# Variants of a minibinder against an FMN reductase-like protein

The target was an NADPH-dependent FMN reductase-like domain-containing protein from Eubacteriales. Its site consisted mainly of loops, presenting charged side chains, nonpolar patches and exposed backbone.

Target sequence: MKVVAVLGSANENGSSSSLAREVLRGAKAAGHETIVYRLDKMNVHGCQGCGFCRKNQKDCRIQDDLTAYWKDLHQCGALILSSPNYYSQVAGPMITFMNRHYCLTDEKGICRLHPGIKLVGVFAQGNTDEKAYLAQYNWFLGIFRSKGMVLTDTLICAGEQKLTVDSPLMKKAFATGRAL

Starting design, a three-helix minibinder of 70 residues: SFDWLREIKLNPEQRQALESYLERMKKALHETQQELQDPGLSGEDRARAQETAARLTRMIGMAKIFLAAN

The predicted pose of the binder on its target:
Amino acid sequence: MKVVAVLGSANENGSSSSLAREVLRGAKAAGHETIVYRLDKMNVHGCQGCGFCRKNQKDCRIQDDLTAYWKDLHQCGALILSSPNYYSQVAGPMITFMNRHYCLTDEKGICRLHPGIKLVGVFAQGNTDEKAYLAQYNWFLGIFRSKGMVLTDTLICAGEQKLTVDSPLMKKAFATGRAL
Amino acid sequence: SFDWLREIKLNPEQRQALESYLERMKKALHETQQELQDPGLSGEDRARAQETAARLTRMIGMAKIFLAAN
């Protein structure tokens, strides 16, 4: 199946990006096709509130770097979302990205995506208590769960950690990807 | 193809989430079918409601197959 990952960090070597790539390495080992979107390399507009998507029951008419993403999202079996925690929340680009998914819901509040897309959350935070921001992560992931996606795992790198292939969290990330 | 839906294993919480989503889709379909009974509905609004009803029917069927496999 197709596995889509969206990376919210500008830091390619950051903990959230490293974990997301390890999930993708596991997905590739299971024989899945993987596609990566790096938000820091993309021109992504905010939602303009124009109502085109609701009136026409179509994806957003804005032509930007999400245009290819909508096509992949309609075809995918899994979505991996990764972000650093900036000031107690997911990074600002991830919020803009999240807002754009309004275009996928109809007048009845039902998403046009197929039900049962697997969802993986990947977060990195400075606070050593991995429970410190669960409410914020669950709020963010809840937007995608409300679209019929099924949360399979949430991976949190809490505090400064050296992530190697042998780290328990990296092994969990690989296993998460392999189990997709 | 959505054959991979039949292979997904769900824990009880994940199953409950999908069951809740299925009920939301059923409610939306019922409301859409009631709208289609309105003789005053415009041709454009009728075509849109027919498309929505068809999509919801297909998605409900897919969700039922998924839940039956788990």
């Amino acid at each position: 199946m197709k596995v889509v990952a969206v990376l919210g960090s500008a830091n390619e070597n950051g903990s959230s990006s490293s974990l997301a790539r390890e999930v993708l390495r596991g997905a590739k080992a299971a024989g899945h096709e993987t596609i990566v979107y790096r938000l820091d390399k993309m021109n992504v507009h905010g939602c303009q509130g124009c109502g085109f998507c609701r009136k026409n029951q179509k994806d957003c008419r804005i032509q930007d770097d999400l245009t290819a993403y909508w096509k992949d999202l309609h075809q995918c079996g899994a979505l991996i979302l990764s972000s650093p925690n900036y000031y107690s929340q997911v990074a600002g680009p991830m919020i803009t990205f999240m807002n754009r998914h309004y275009c996928l819901t109809d007048e009845k509040g039902i998403c046009r995506l197929h039900p049962g897309i697997k969802l993986v959350g990947v977060f990195a935070q400075g606070n050593t208590d991995e429970k410190a921001y669960l409410a914020q992560y669950n709020w963010f992931l809840g937007i995608f769960r409300s679209k019929g996606m099924v949360l399979t795992d949430t991976l949190i790198c809490a505090g400064e950690q050296k992530l190697t292939v042998d780290s328990p969290l990296m092994k969990k990330a690989f296993a998460t990807g392999r189990a997709l | 193809s959505f054959d991979w839906l039949r292979e997904i294993k769900l824990n009880p919480e994940q199953r409950q989430a999908l069951e809740s989503y299925l009920e939301r889709m059923k409610k939306a379909l019922h409301e859409t079918q009631q709208e289609l009974q309105d003789p005053g509905l415009s041709g454009e609004d009728r075509a849109r409601a027919q498309e929505t009803a068809a999509r919801l029917t297909r998605m409900i069927g897919m969700a039922k197959i998924f839940l039956a496999a788990n």

All structures and effects on binding described here were computed, not measured. Each trial introduced mutations into the binder that was the running best, initially the starting design, and was compared with it.

## Trial 1

Serine in place of Ile8, valine in place of Leu10, histidine in place of Arg24 and arginine in place of Ala63 were predicted to be severely damaging. Ile8 had rested against target Lys118, and Arg24 had hydrogen-bonded to the backbone of target Gly109 and Ser146. Shorter side chains may have fallen short of these partners, but the variant could not be placed reliably on the target.

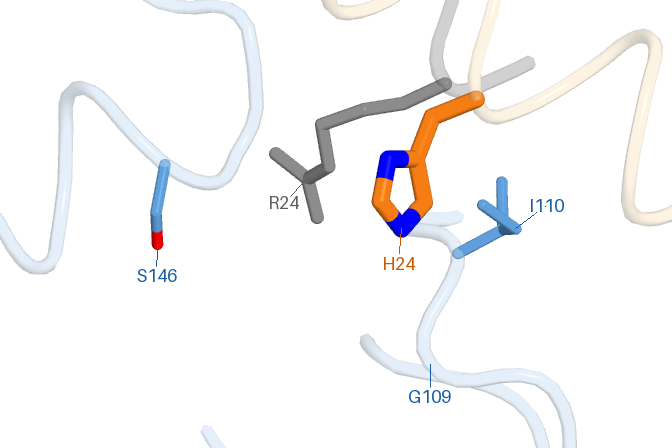
Histidine (orange) in place of binder Arg24 (gray), with target Gly109, Ile110 and Ser146 in blue. In every panel, a dashed line is a polar contact in that particular model; only those that persist from model to model count as bonds in the text.

## Trial 2

Glutamate in place of Thr32, with serine in place of Arg58, was predicted to be damaging. Thr32 had only grazed target Lys108, and Arg58 had no persistent partner. The variant's binding geometry was uncertain, and the earlier contacts did not explain the loss.

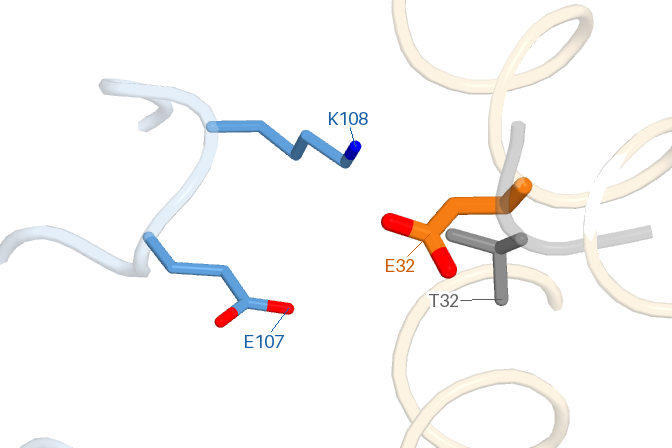
Glutamate in place of binder Thr32, with target Glu107 and Lys108.

## Trial 3

Leucine in place of Phe2 and phenylalanine in place of Trp4 were predicted to be tolerated, leaving the running best unchanged. Phe4 gave up tryptophan's packing against target Met1, Cys76 and Gly77 but took over target His114 from position 2. One aromatic ring may thus have compensated for another.

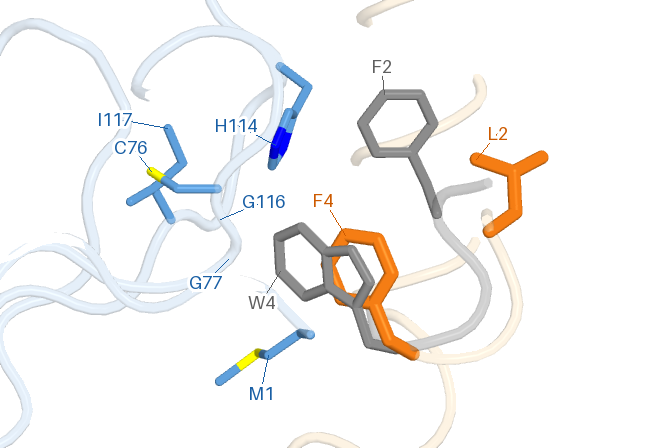
Phenylalanine in place of binder Trp4 and leucine in place of Phe2, with target Met1, Cys76, Gly77 and His114.

## Trial 4

Aspartate in place of Ala28, serine in place of Glu35, glutamate in place of Arg55 and tryptophan in place of Met59 were together predicted to be highly damaging. No dependable complex emerged. Glu35 and Arg55 had formed salt bridges with target Lys108 and Asp106, respectively, while Ala28 had lain against target Lys108 and Ile110, and Met59 against target Pro115. Lost charge pairing and crowding were both plausible causes.

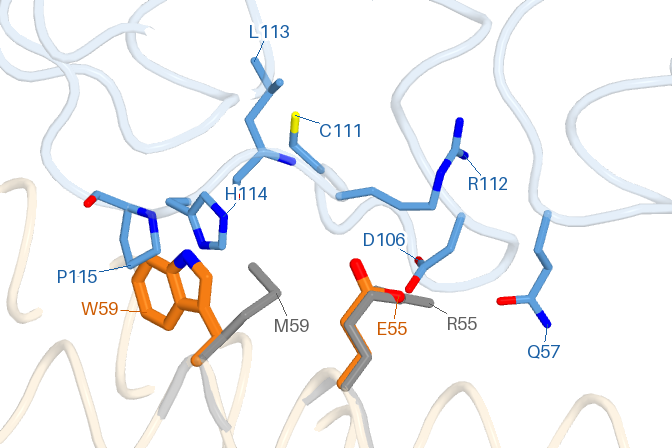
Glutamate in place of binder Arg55 and tryptophan in place of Met59, overlaid on the earlier pose, with target Asp106, Arg112 and Pro115.

## Trial 5

Methionine in place of Leu18 and glutamine in place of Met59 were predicted to be advantageous, and the variant became the running best. Met18 packed against target Pro115, which leucine had scarcely reached. Gln59 preserved its position's contact with that proline and added hydrogen bonds to the backbone of target Cys111 and Leu113. Glutamine's amide, on a chain of similar length to methionine's, probably suited this exposed backbone, although neither mutation was tested alone.

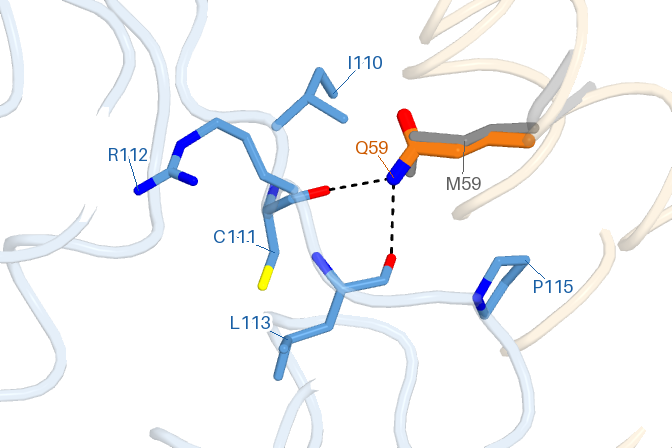
Glutamine in place of binder Met59, with target Cys111, Leu113 and Pro115.

## Trial 6

The pairing of tyrosine in place of Arg6 with glutamine in place of Ala28 was predicted to be strongly damaging. Arg6 had made no lasting contact, whereas Ala28 had fitted against target Lys108 and Ile110. A larger polar side chain may have obstructed that approach, though no trustworthy model of the complex was obtained.

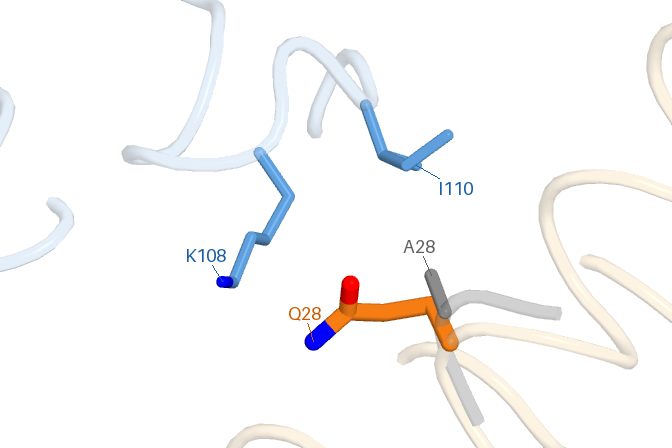
Glutamine in place of binder Ala28, with target Lys108 and Ile110.

## Trial 7

Serine in place of both Gln14 and Arg48 was predicted to be tolerated but was not carried forward. The original residues had hydrogen-bonded to the backbone of target Leu151 and Lys55, respectively, whereas the serines only brushed the target. Those bonds therefore appeared dispensable.

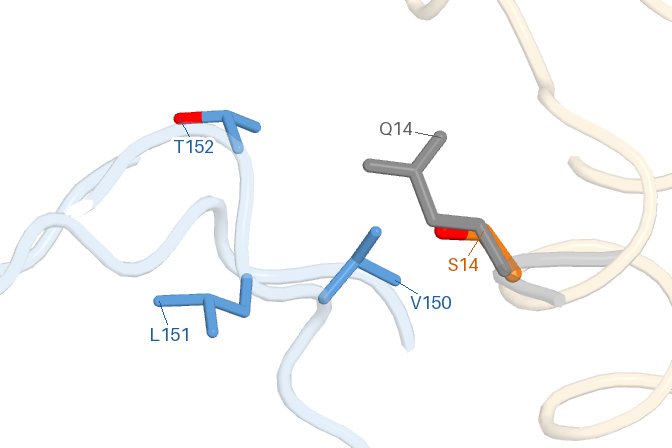
Serine in place of binder Gln14, with target Val150, Leu151 and Thr152.

## Trial 8

Glutamate in place of Ala17, with lysine in place of Ala49, was predicted to be advantageous, and both entered the running best. Where the alanines had made little or no contact, Glu17 formed a salt bridge with target Arg145, and Lys49 with target Glu107. Binder Glu31 also paired with target Lys108, and binder Tyr21 gained a hydrogen bond to the backbone of target Lys147. Better charge complementarity was the likely explanation.

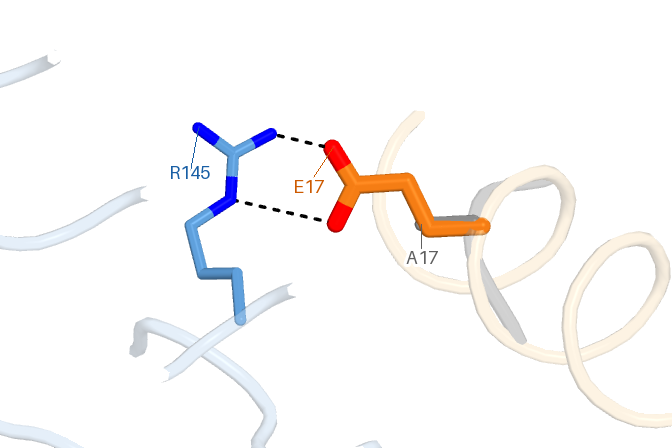
Glutamate in place of binder Ala17, with target Arg145.

## Trial 9

Tyrosine in place of Arg24 and threonine in place of Met62 were predicted to be damaging. Tyr24 still packed against target Ile110 but lacked arginine's hydrogen bonds to the backbone of target Gly109 and Ser146. The shorter Thr62 kept contact with target Pro115 but lost target His114. Either loss could have contributed.

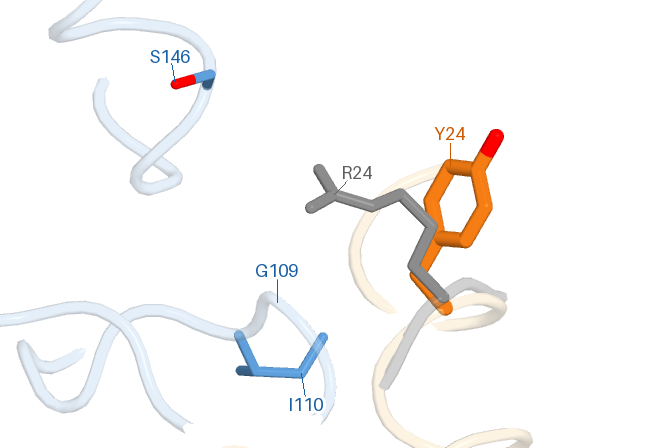
Tyrosine in place of binder Arg24, with target Gly109, Ile110 and Ser146.

## Trial 10

Introducing tyrosine in place of Trp4 and phenylalanine in place of Tyr21 was predicted to be damaging. Phe21 retained the ring's packing against target Pro115, Lys147 and Gly148 but, lacking a hydroxyl, could not bond to the backbone of target Cys111 and Lys147. This suggested a role for the hydroxyl, although position 4 also lost contact with target Gly116.

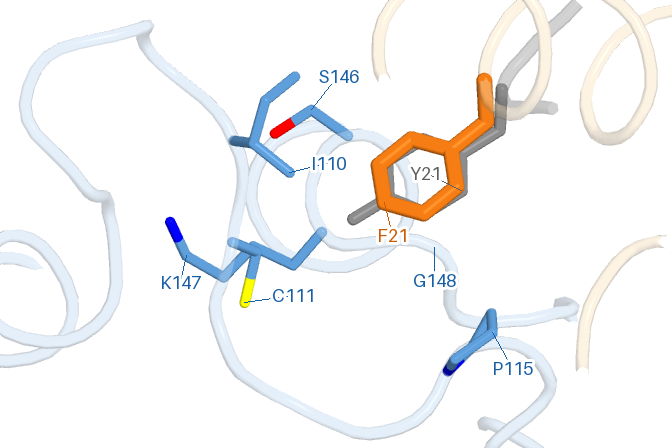
Phenylalanine in place of binder Tyr21, with target Cys111, Pro115, Lys147 and Gly148.

## Trial 11

Asparagine in place of Arg55, with tryptophan in place of Leu56, was predicted to be severely damaging. Arg55 had paired with target Asp106 and lain along target Arg112, while Leu56 had packed against target Ile110. The variant's placement was unresolved, but neutral asparagine could not supply the salt bridge, and the bulky indole may have crowded the loop.

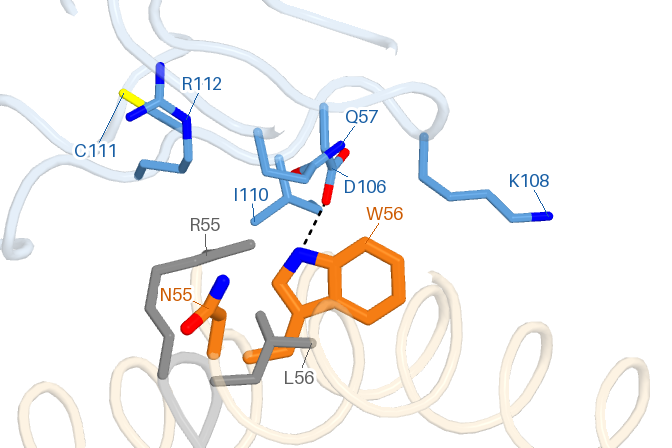
Tryptophan in place of binder Leu56 and asparagine in place of Arg55, with target Asp106, Ile110 and Arg112.

## Trial 12

Phenylalanine in place of Trp4 and leucine in place of Met25 were predicted to be tolerated, and the running best stood. Phe4 again took over target His114 from binder Phe2, while Leu25 largely withdrew from target Ile110. Binder Tyr21 and Arg24 lost hydrogen bonds to target Cys111 and Gly109, respectively, so the contacts did not readily explain the neutral result.

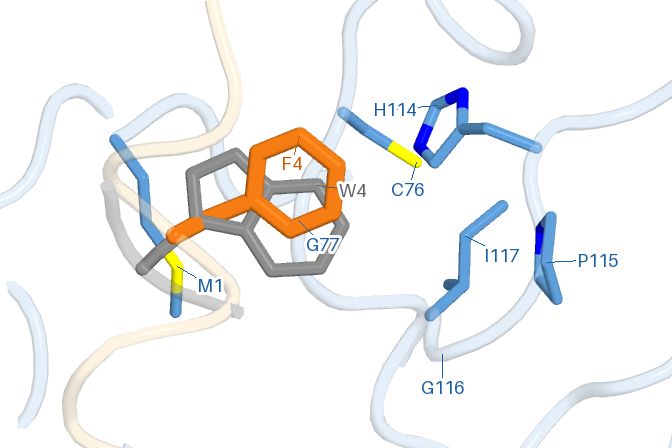
Phenylalanine in place of binder Trp4, with target Met1, Gly77, His114 and Gly116.

## Trial 13

Leucine in place of Phe2, phenylalanine in place of Trp4, alanine in place of Glu51 and isoleucine in place of Phe66 were predicted to be advantageous, and all passed into the running best. Phe4 replaced Phe2 against target His114, and position 51 remained without a stable partner. Ile66 largely relinquished target Gly116 and Val150, against which binder Ile8 now packed. The first two mutations had been neutral in trial 3, so the gain may have involved the other two or the changed background.

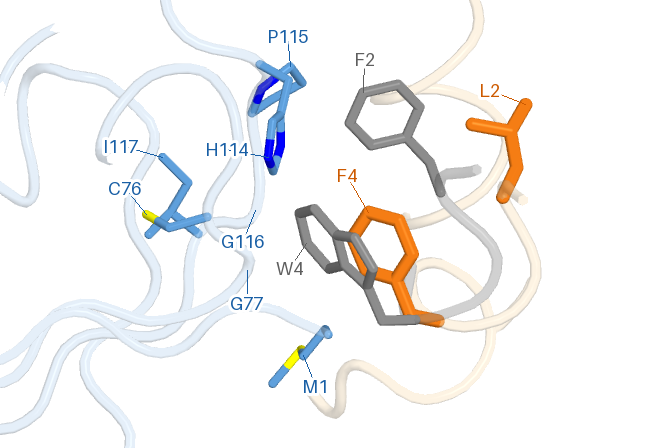
Phenylalanine in place of binder Trp4 and leucine in place of Phe2, with target Met1, Gly77, His114 and Gly116.

## Trial 14

The combination of leucine in place of Ala28 and serine in place of Ile66 was predicted to be damaging. Leu28 kept contact with target Ile110 but lost target Lys108, and position 66 remained marginal. Binder Ile8 and Leu10 left target Val150, and binder Tyr21 lost its bond to target Cys111. Added bulk at position 28 may have disturbed the binder's seating.

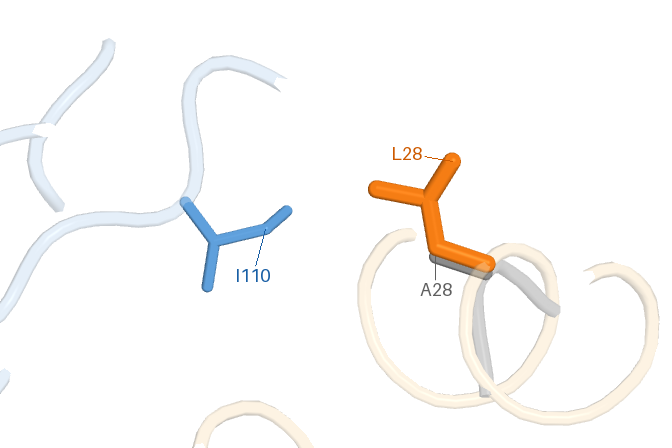
Leucine in place of binder Ala28, with the earlier binder overlaid on the new pose beside target Ile110.

## Trial 15

Arginine in place of Leu10 and tryptophan in place of Glu35 were predicted to be highly damaging. Leu10 had packed against target Val150, and Glu35 had paired with target Lys108 despite lying near the like-charged target Glu107. Neither replacement held a contact, the binder shifted, and its Lys49 lost the salt bridge to target Glu107. Removing a nonpolar anchor and a charge pair together probably unseated it.

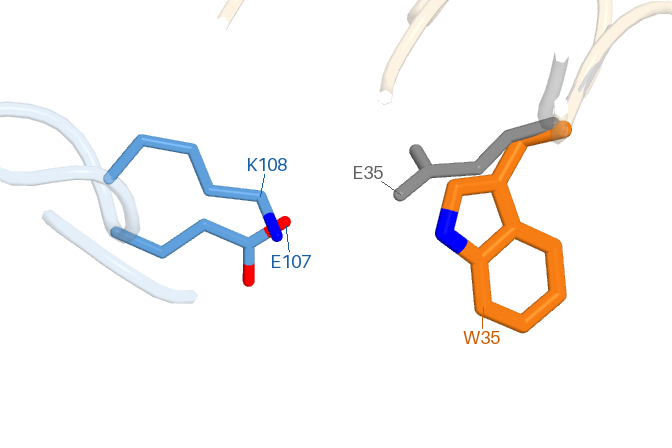
Tryptophan in place of binder Glu35, with target Glu107 and Lys108.

## Trial 16

Valine in place of Leu5, methionine in place of Lys9, tyrosine in place of Arg24 and lysine in place of Arg48 were predicted to be damaging. Positions 5 and 9 stayed peripheral, and position 48 traded packing against target Asn56 and Gln57 for a backbone hydrogen bond to target Lys55. Tyr24 bonded to the backbone of target Lys108 instead of Gly109, while binder Tyr21 lost its bond to target Cys111. As in trial 9, replacing Arg24 was a possible cause.

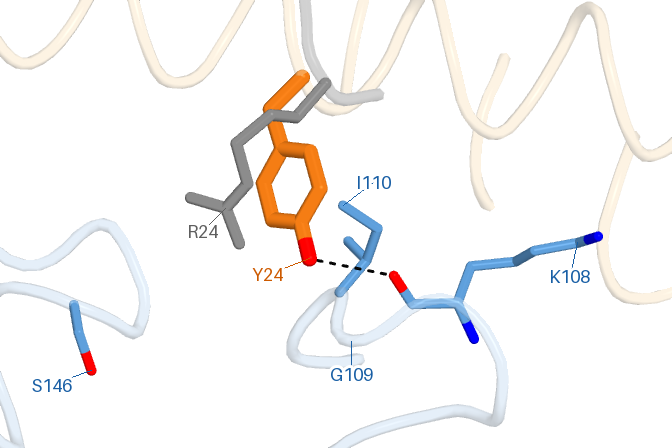
Tyrosine in place of binder Arg24, with target Lys108, Gly109, Ile110 and Ser146.

## Trial 17

Glutamine in place of Met18, with serine in place of Gln59, was predicted to be damaging. Gln18 exchanged packing against target Pro115 for a hydrogen bond to the backbone of target Gly148. Ser59 still touched the proline but appeared too short to bond to target Cys111 and Leu113. The new polar contact seemingly did not offset these losses.

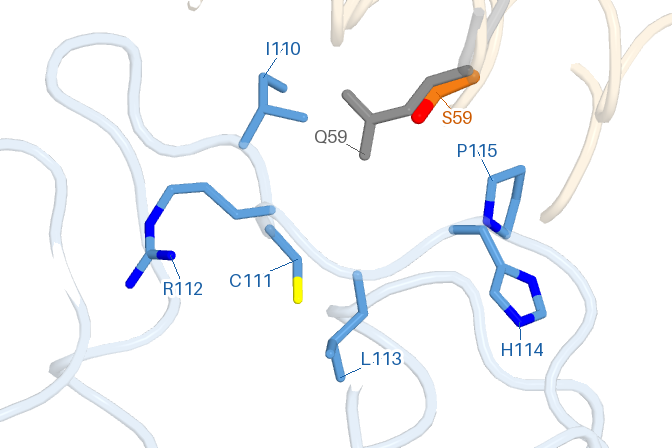
Serine in place of binder Gln59, with target Cys111, Leu113 and Pro115.

## Final design and the target's preferences

The best design overall came from trial 13 and included the mutations of trials 5 and 8. It was predicted to be far better than the starting design, with a confidently modelled interface.

Final sequence: SLDFLREIKLNPEQRQEMESYLERMKKALHETQQELQDPGLSGEDRARKQATAARLTRQIGMAKIILAAN

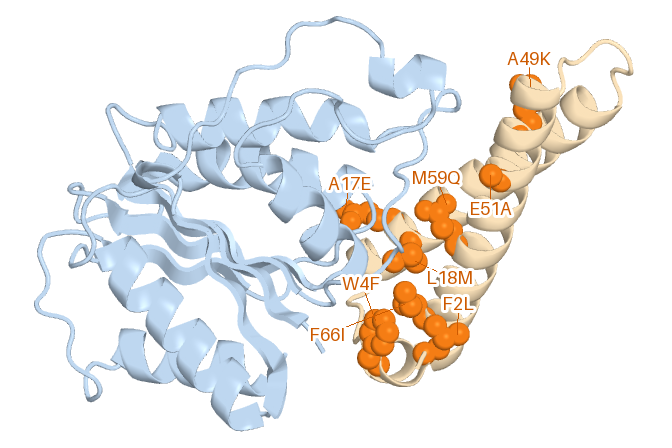
The final complex, with the target in pale blue, the binder in pale orange and side chains differing from the start as orange spheres.

Because mutations were always combined, preferences at single positions remained inferences. The predictions favored long polar side chains that reached the target's loop backbone: binder Tyr21, Arg24 and Gln59, facing target Gly109, Cys111 and Leu113. Around these, they favored nonpolar packing by binder Met18 and Met62 on target Pro115, binder Leu56 on target Ile110, binder Ile8 and Leu10 on target Val150, and an aromatic ring on target His114. Complementary charges completed the interface, with binder Glu17 opposite target Arg145, binder Glu31 and Glu35 opposite target Lys108, binder Lys49 opposite target Glu107, and binder Arg55 opposite target Asp106.

Binder positions 14, 25 and 48 appeared more permissive. The predictions disfavored variants that enlarged binder Ala28 or Leu56, replaced the hydrogen-bonding side chains at positions 21, 24 and 59, put polar residues at position 8 or 10, or removed the charge at position 35 or 55.